# Tuning a minibinder against a YchJ-like protein

The target is a YchJ-like middle NTF2-like domain-containing protein from Chlamydiota.

Target sequence: MSCSCHSEKPYEKCCAPYHAGTLLPPTASALMRSRYSGYALGKVDYILDTTHPDHPDNRIPIAQRRKQIEAFCQQTRFEGLEILSSEDGEPYSYVIFRAILSQNGVDGSFTERSQFAKVKGRWLYLKGERPNVSHGSTRGDE

Starting minibinder: SMMMRFQRERFRRATSKQLKELMKMNAPIMENPDFAKWAKKLLKLKEEYDKRTGGKGGEVPALPD

Predicted structure:
């Protein structure tokens, strides 16, 4: 079965070891892919465990966060993922990706620039932002 | 997070009318106080823009996040 991260690799040779905890994602991009497939497969604890403690959502009680993530996973079709760029560094790495998603037949696809931090040898998701819009909104010369 | 980015982008694209409906339909995410504050500010800005421009005009004001 092809991995739900849309790498076109079998799940067992792509994200499965990361979800099982037998290997750590070796790069921020690998973590990002494994979180995408984690959402697609409803692996709520994986999403929680790979979120940096300083992420603002950690201010929300864990039971509420779990319910929110569960609902999102159940309501969403995860239809595609494309890595647009990757900037590898330590302790921070950045990945720009496009996620192709829908809920109830309504498109919700987006592009995000995600920041990841390496903490005690593990990559964790720290935050996301809209990519630089001036690059994508050139006037007159479109 | 992907969940939060998805919801923020969907809310940003919505008209003010659609946004009111999204806020009702998405009760679990509206229980997040930071998201709810952001969504209410977004709605206020969209409604103010609609009143000022009647759907016409120059640049759309900068929307939050």
């Amino acid at each position: 079965m092809s991995c739900s991260c849309h790498s076109e690799k079998p799940y067992e040779k792509c994200c499965a070891p990361y979800h099982a905890g037998t290997l750590l994602p070796p790069t921020a991009s690998a973590l990002m892919r494994s979180r995408y497939s984690g959402y697609a497969l409803g692996k709520v604890d994986y999403i929680l465990d790979t979120t940096h403690p300083d992420h603002p959502d950690n201010r929300i009680p864990i039971a509420q966060r779990r319910k929110q993530i569960e609902a999102f996973c159940q309501q969403t079709r995860f239809e595609g993922l494309e890595i647009l760029s990757s900037e590898d560094g330590e302790p921070y790495s950045y990945v720009i990706f496009r996620a192709i998603l829908s809920q109830n037949g309504v498109d919700g696809s987006f592009t995000e620039r995600s920041q990841f931090a390496k903490v005690k040898g593990r990559w964790l998701y720290l935050k996301g932002e809209r990519p630089n819009v001036s690059h994508g909104s050139t006037r007159g010369d479109e | 997070s992907m969940m939060m980015r998805f919801q923020r982008e969907r809310f940003r694209r919505a008209t003010s009318k659609q946004l009111k409906e999204l806020m009702k339909m998405n009760a679990p995410i509206m229980e997040n106080p930071d998201f709810a504050k952001w969504a209410k500010k977004l709605l206020k800005l969209k409604e103010e823009y609609d009143k000022r421009t009647g759907g016409k005009g120059g640049e759309v004001p900068a929307l939050p996040d």

All structures here are computed, and every effect on binding is a prediction drawn from them rather than a measurement.

## Trial 1: p.Phe6Arg

The calculation strongly disfavors p.Phe6Arg. In the binder's first helix, Phe6 rests against the target's Phe72, Leu101, Gln103, Gly108 and Phe110. With arginine, the binder can no longer be placed reliably, probably because a flexible, charged chain is a poor substitute for a ring on this largely nonpolar surface.

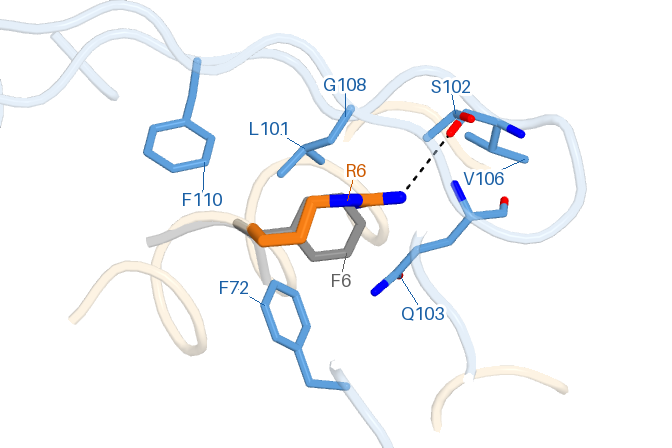
p.Phe6Arg near the target's Phe72, Leu101 and Phe110, with the old side chain gray, the new one orange and target residues blue. These views use one predicted model apiece and draw its polar contacts as dashes; a bond that most other predictions lack is treated as absent in the text.

## Trial 2: p.Phe6His

Computed binding goes down with p.Phe6His, and the binder's position is uncertain. Histidine keeps a flat ring but is smaller and more polar, which suggests that the patch around the target's Phe72 and Phe110 needs hydrophobic bulk as well as shape. Phe6 stays.

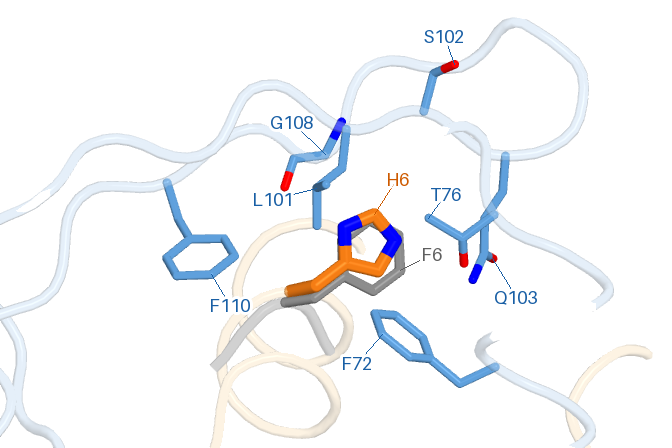
p.Phe6His among the target's Phe72, Leu101, Gln103 and Phe110.

## Trial 3: p.Met3Gln

The p.Met3Gln variant ranks worse. Met3, also in the first helix, lies against Gln68, Ile69 and Phe72 on a target helix. Glutamine yields no dependable model of the complex; it has similar reach, but its polar amide may suit those neighbors less well.

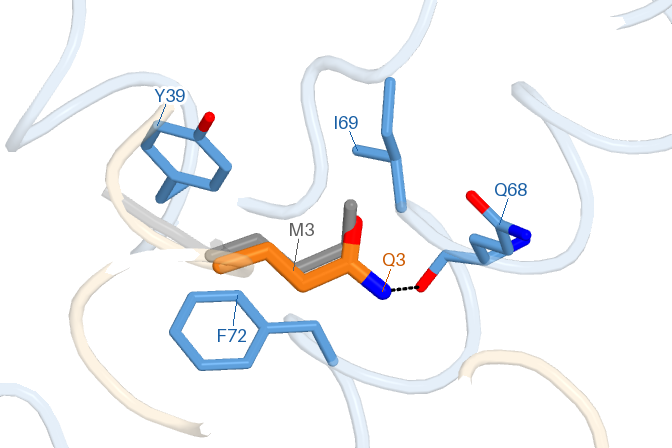
p.Met3Gln beside the target's Gln68, Ile69 and Phe72.

## Trial 4: p.Arg12Lys

With p.Arg12Lys, the modelled interaction gets weaker. The binder's Arg12 touches the target's Arg130 despite their like charges, while lysine leaves the docking unresolved. Arginines can stack their flat ends in a way lysine cannot, but the contacts do not establish the cause.

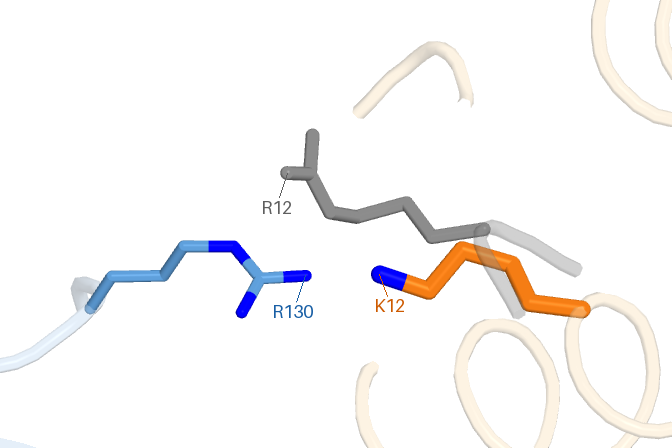
p.Arg12Lys next to the target's Arg130.

## Trial 5: p.Ser1Phe

The calculation disfavors p.Ser1Phe. At the binder's N-terminus, Ser1 makes a backbone hydrogen bond to the target's Tyr125. Phenylalanine could in principle keep that bond, yet no trustworthy arrangement emerges, perhaps because the ring is too bulky. The starting sequence remains the working design.

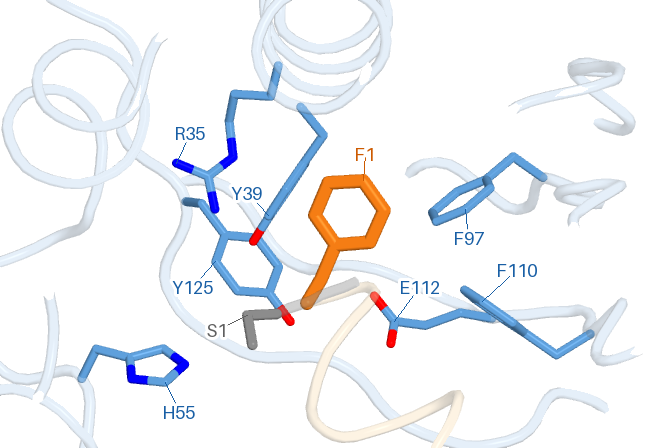
p.Ser1Phe near the target's Tyr39, Phe110 and Tyr125.

## Trial 6: p.Gln7Tyr

Computed binding goes up sharply with p.Gln7Tyr. In the binder's first helix, Gln7 only grazes the target's Gln103. Tyrosine hydrogen-bonds to that residue and leans on the target's Phe72, plausibly extending the nonpolar cluster formed there by the binder's Met3 and Phe6.

Other contacts appear too: the binder's Met3, Arg10 and Pro28 settle against the target's Tyr39, Val106 and Gln68, respectively. This variant becomes the working design.

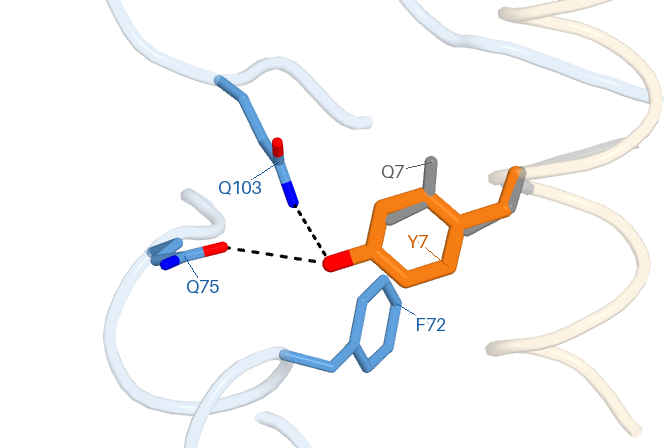
p.Gln7Tyr beside the target's Phe72, Gln75 and Gln103.

## Trial 7: p.Arg10Leu

The calculation favors p.Arg10Leu. One helical turn further along the binder, Arg10 lies against the target's Val106. Leucine keeps that contact and adds Gln103 and Gly108 in the same loop, which seems to suit a compact hydrophobic group better than a long, charged one.

The binder's Phe6 also gains the target's Thr76 and Ser102, though some packing near the binder's N-terminus is lost. Leu10 joins Tyr7 in the working design.

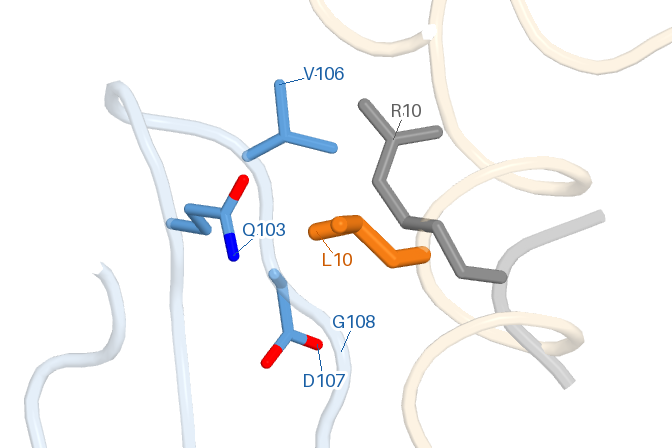
p.Arg10Leu against the target's Gln103, Val106 and Gly108.

## Trial 8: p.Arg8Lys

The ranking holds about level with p.Arg8Lys. Although this position is in the binder's first helix, neither side chain makes lasting contact with the target, and the charge is preserved. The working design keeps Arg8.

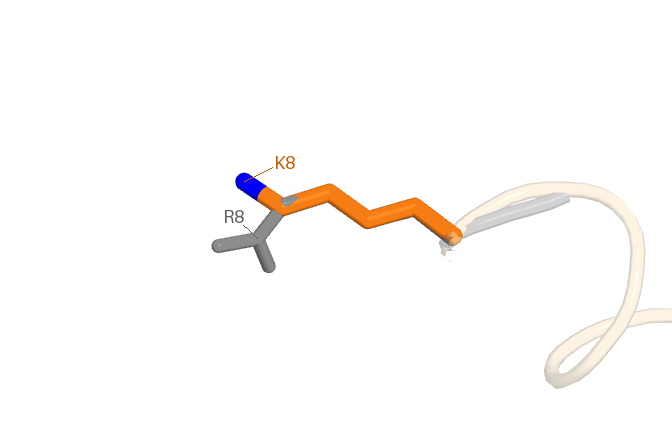
p.Arg8Lys, with no target residue close enough to draw.

## Trial 9: p.Glu21Met

After p.Glu21Met, computed binding is essentially unchanged. Glu21, in the binder's second helix, just brushes the target's Asn104, and methionine makes fuller contact. A nonpolar chain may have little to gain from this polar loop residue, and the mutation is not kept.

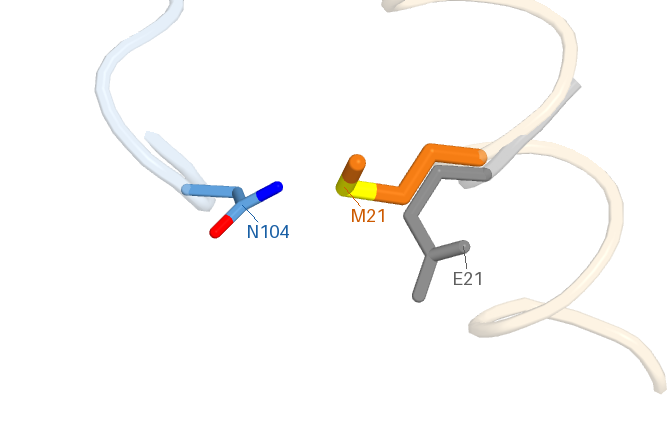
p.Glu21Met beside the target's Asn104.

## Trial 10: p.Pro61Ala

The calculation is indifferent to p.Pro61Ala. Neither residue engages the target consistently from this loop near the binder's C-terminus, and proline's rigidity seems to matter little. Pro61 stays.

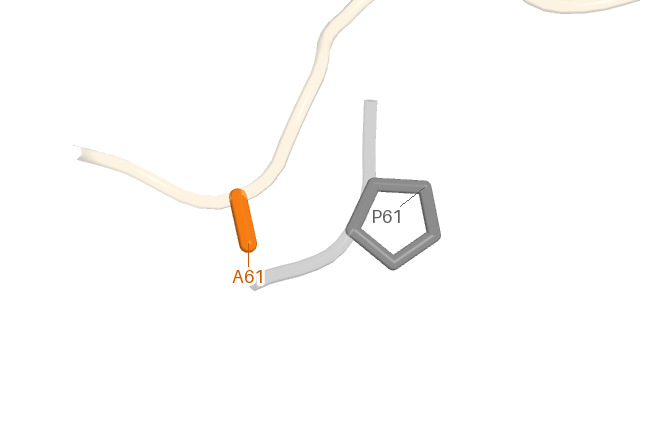
p.Pro61Ala, with no target residue within drawing range.

## Trial 11: p.Arg13Glu

The p.Arg13Glu variant ranks about the same. The binder's Arg13 forms a salt bridge with the target's Asp107 and a hydrogen bond to the Ser109 backbone, but also sits near the target's positive Arg98. Glutamate gives up both bonds and that like-charge pairing, resting on Val106 and Asp107. These effects may offset each other, or may each be small. Arg13 is retained.

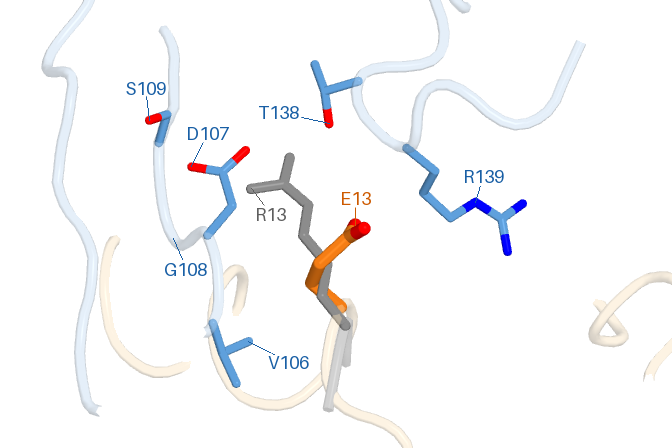
p.Arg13Glu near the target's Val106, Asp107 and Ser109.

## Trial 12: p.Ala14Ile

With p.Ala14Ile, the modelled interaction gets much weaker. Ala14, in the loop after the binder's first helix, lightly touches the target's Val106, and isoleucine presses on it more fully.

Despite some new contacts elsewhere, the binder's Ser1 loses its hydrogen bond to the target's Tyr125, and its Met2 loses the target's Tyr36 and Phe78. The larger side chain may shift the helix and unseat its far end. Ala14 stays.

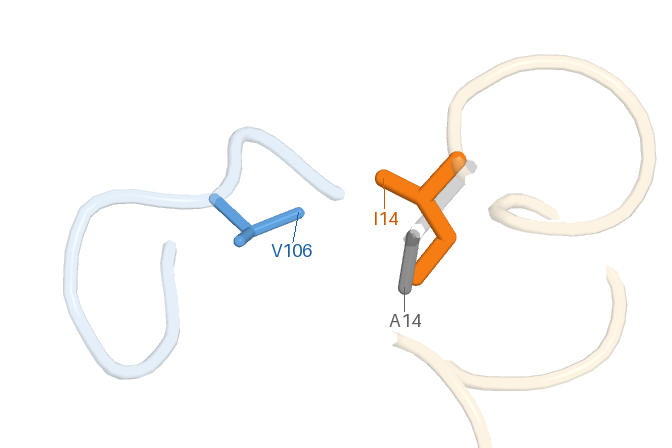
p.Ala14Ile next to the target's Val106.

## Trial 13: p.Glu9Arg

Computed binding barely moves with p.Glu9Arg. In the working design's first helix, Glu9 touches the target's Gly108. Arginine also reaches the target's Phe110, while the binder's Phe6 loses contact with the target's Gln103. Charge appears unimportant here, and Glu9 remains.

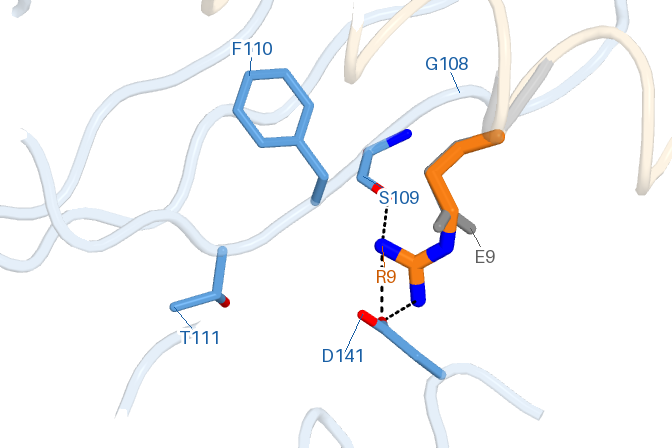
p.Glu9Arg near the target's Gly108, Ser109 and Phe110.

## Trial 14: p.Tyr7Phe

The calculation rates p.Tyr7Phe about even with the working design. Both rings lie against the target's Phe72, and with phenylalanine the binder's Asn32 gains hydrogen bonds to the target's Gln64 and Gln68. Tyrosine's earlier bond to the target's Gln103 is already absent from the working design, so the ring probably matters more than the hydroxyl. Tyr7 is kept.

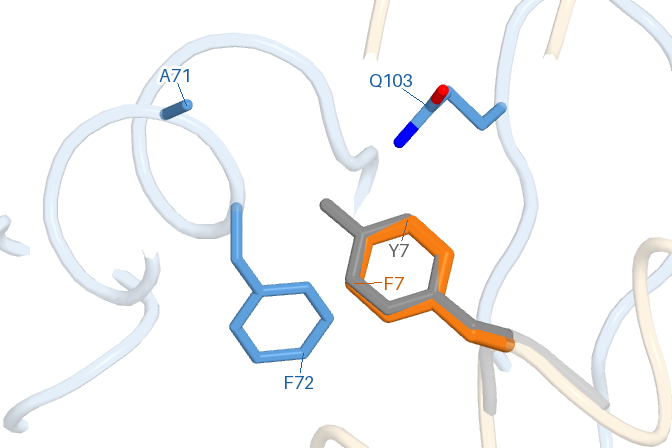
p.Tyr7Phe beside the target's Ala71, Phe72 and Gln103.

## Trial 15: p.Arg13Gln

With p.Arg13Gln, the modelled interaction holds steady. Glutamine drops arginine's bonds to the target's Asp107 and Ser109 and only skims Val106 and Asp107, while the binder's Ile29 loses the target's Gln68. Positive, negative and neutral residues all rank alike here, suggesting that the salt bridge brings little net benefit. Arg13 stays.

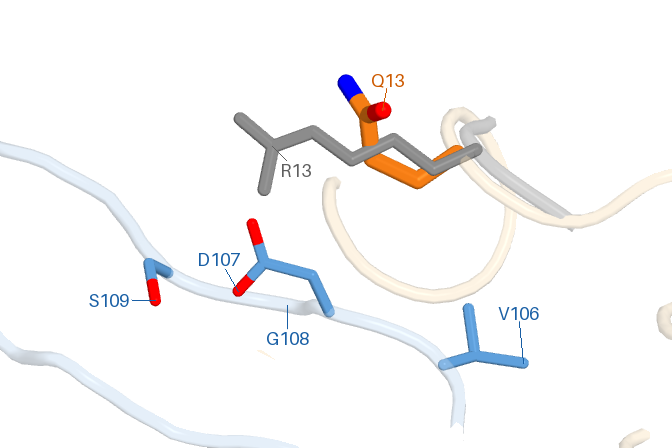
p.Arg13Gln near the target's Val106, Asp107 and Ser109.

## Trial 16: p.Ala14Glu

The p.Ala14Glu variant ranks far worse. Like alanine, glutamate makes only glancing contact with the target's Val106. Some contacts form near the binder's N-terminus, but its Met2, Leu10 and Gln18 lose the target's Phe78, Gly108 and Val106, respectively. Since a nonpolar and a charged replacement both fare badly, size is the likeliest shared cause. The mutation is dropped.

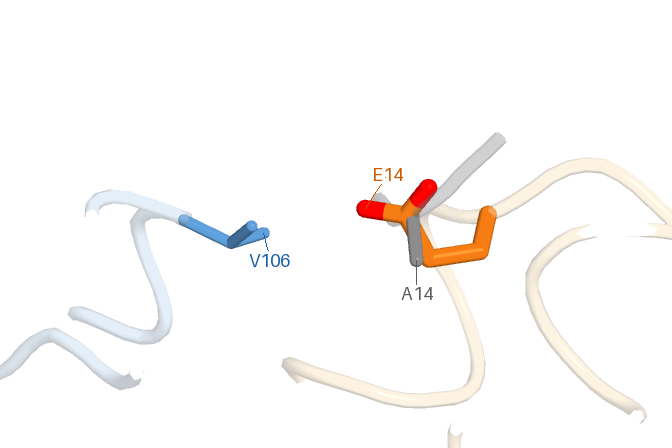
p.Ala14Glu next to the target's Val106.

## The final design

The best design carries p.Gln7Tyr and p.Arg10Leu. It ranks far better than the start, and its interface is predicted with confidence.

Final minibinder: SMMMRFYRELFRRATSKQLKELMKMNAPIMENPDFAKWAKKLLKLKEEYDKRTGGKGGEVPALPD

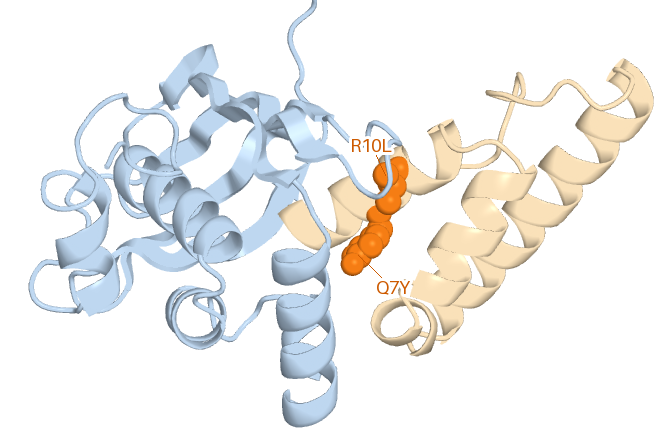
The final complex, with the target pale blue, the binder pale orange and the changed side chains, Tyr7 and Leu10, as orange spheres.

## What this target wants

The predictions favor a hydrophobic face on the binder's first helix. Met2, never mutated here, sits among the target's Tyr36, Tyr39, Phe78, Leu101 and Phe110. Methionine at binder position 3, phenylalanine at 6 and either tyrosine or phenylalanine at 7 gather around the target's Phe72. At position 10, leucine is favored over arginine against the target's Gln103–Gly108 loop.

The calculations prefer the binder's small Ser1 and Ala14 to the larger residues tried, and Arg12 to lysine. Its positions 8, 9, 13, 21 and 61 tolerate the substitutions tested without a predicted gain. On this evidence, avoid polar or charged groups at 3 and 6, and avoid bulk at 14, even when it adds a local contact.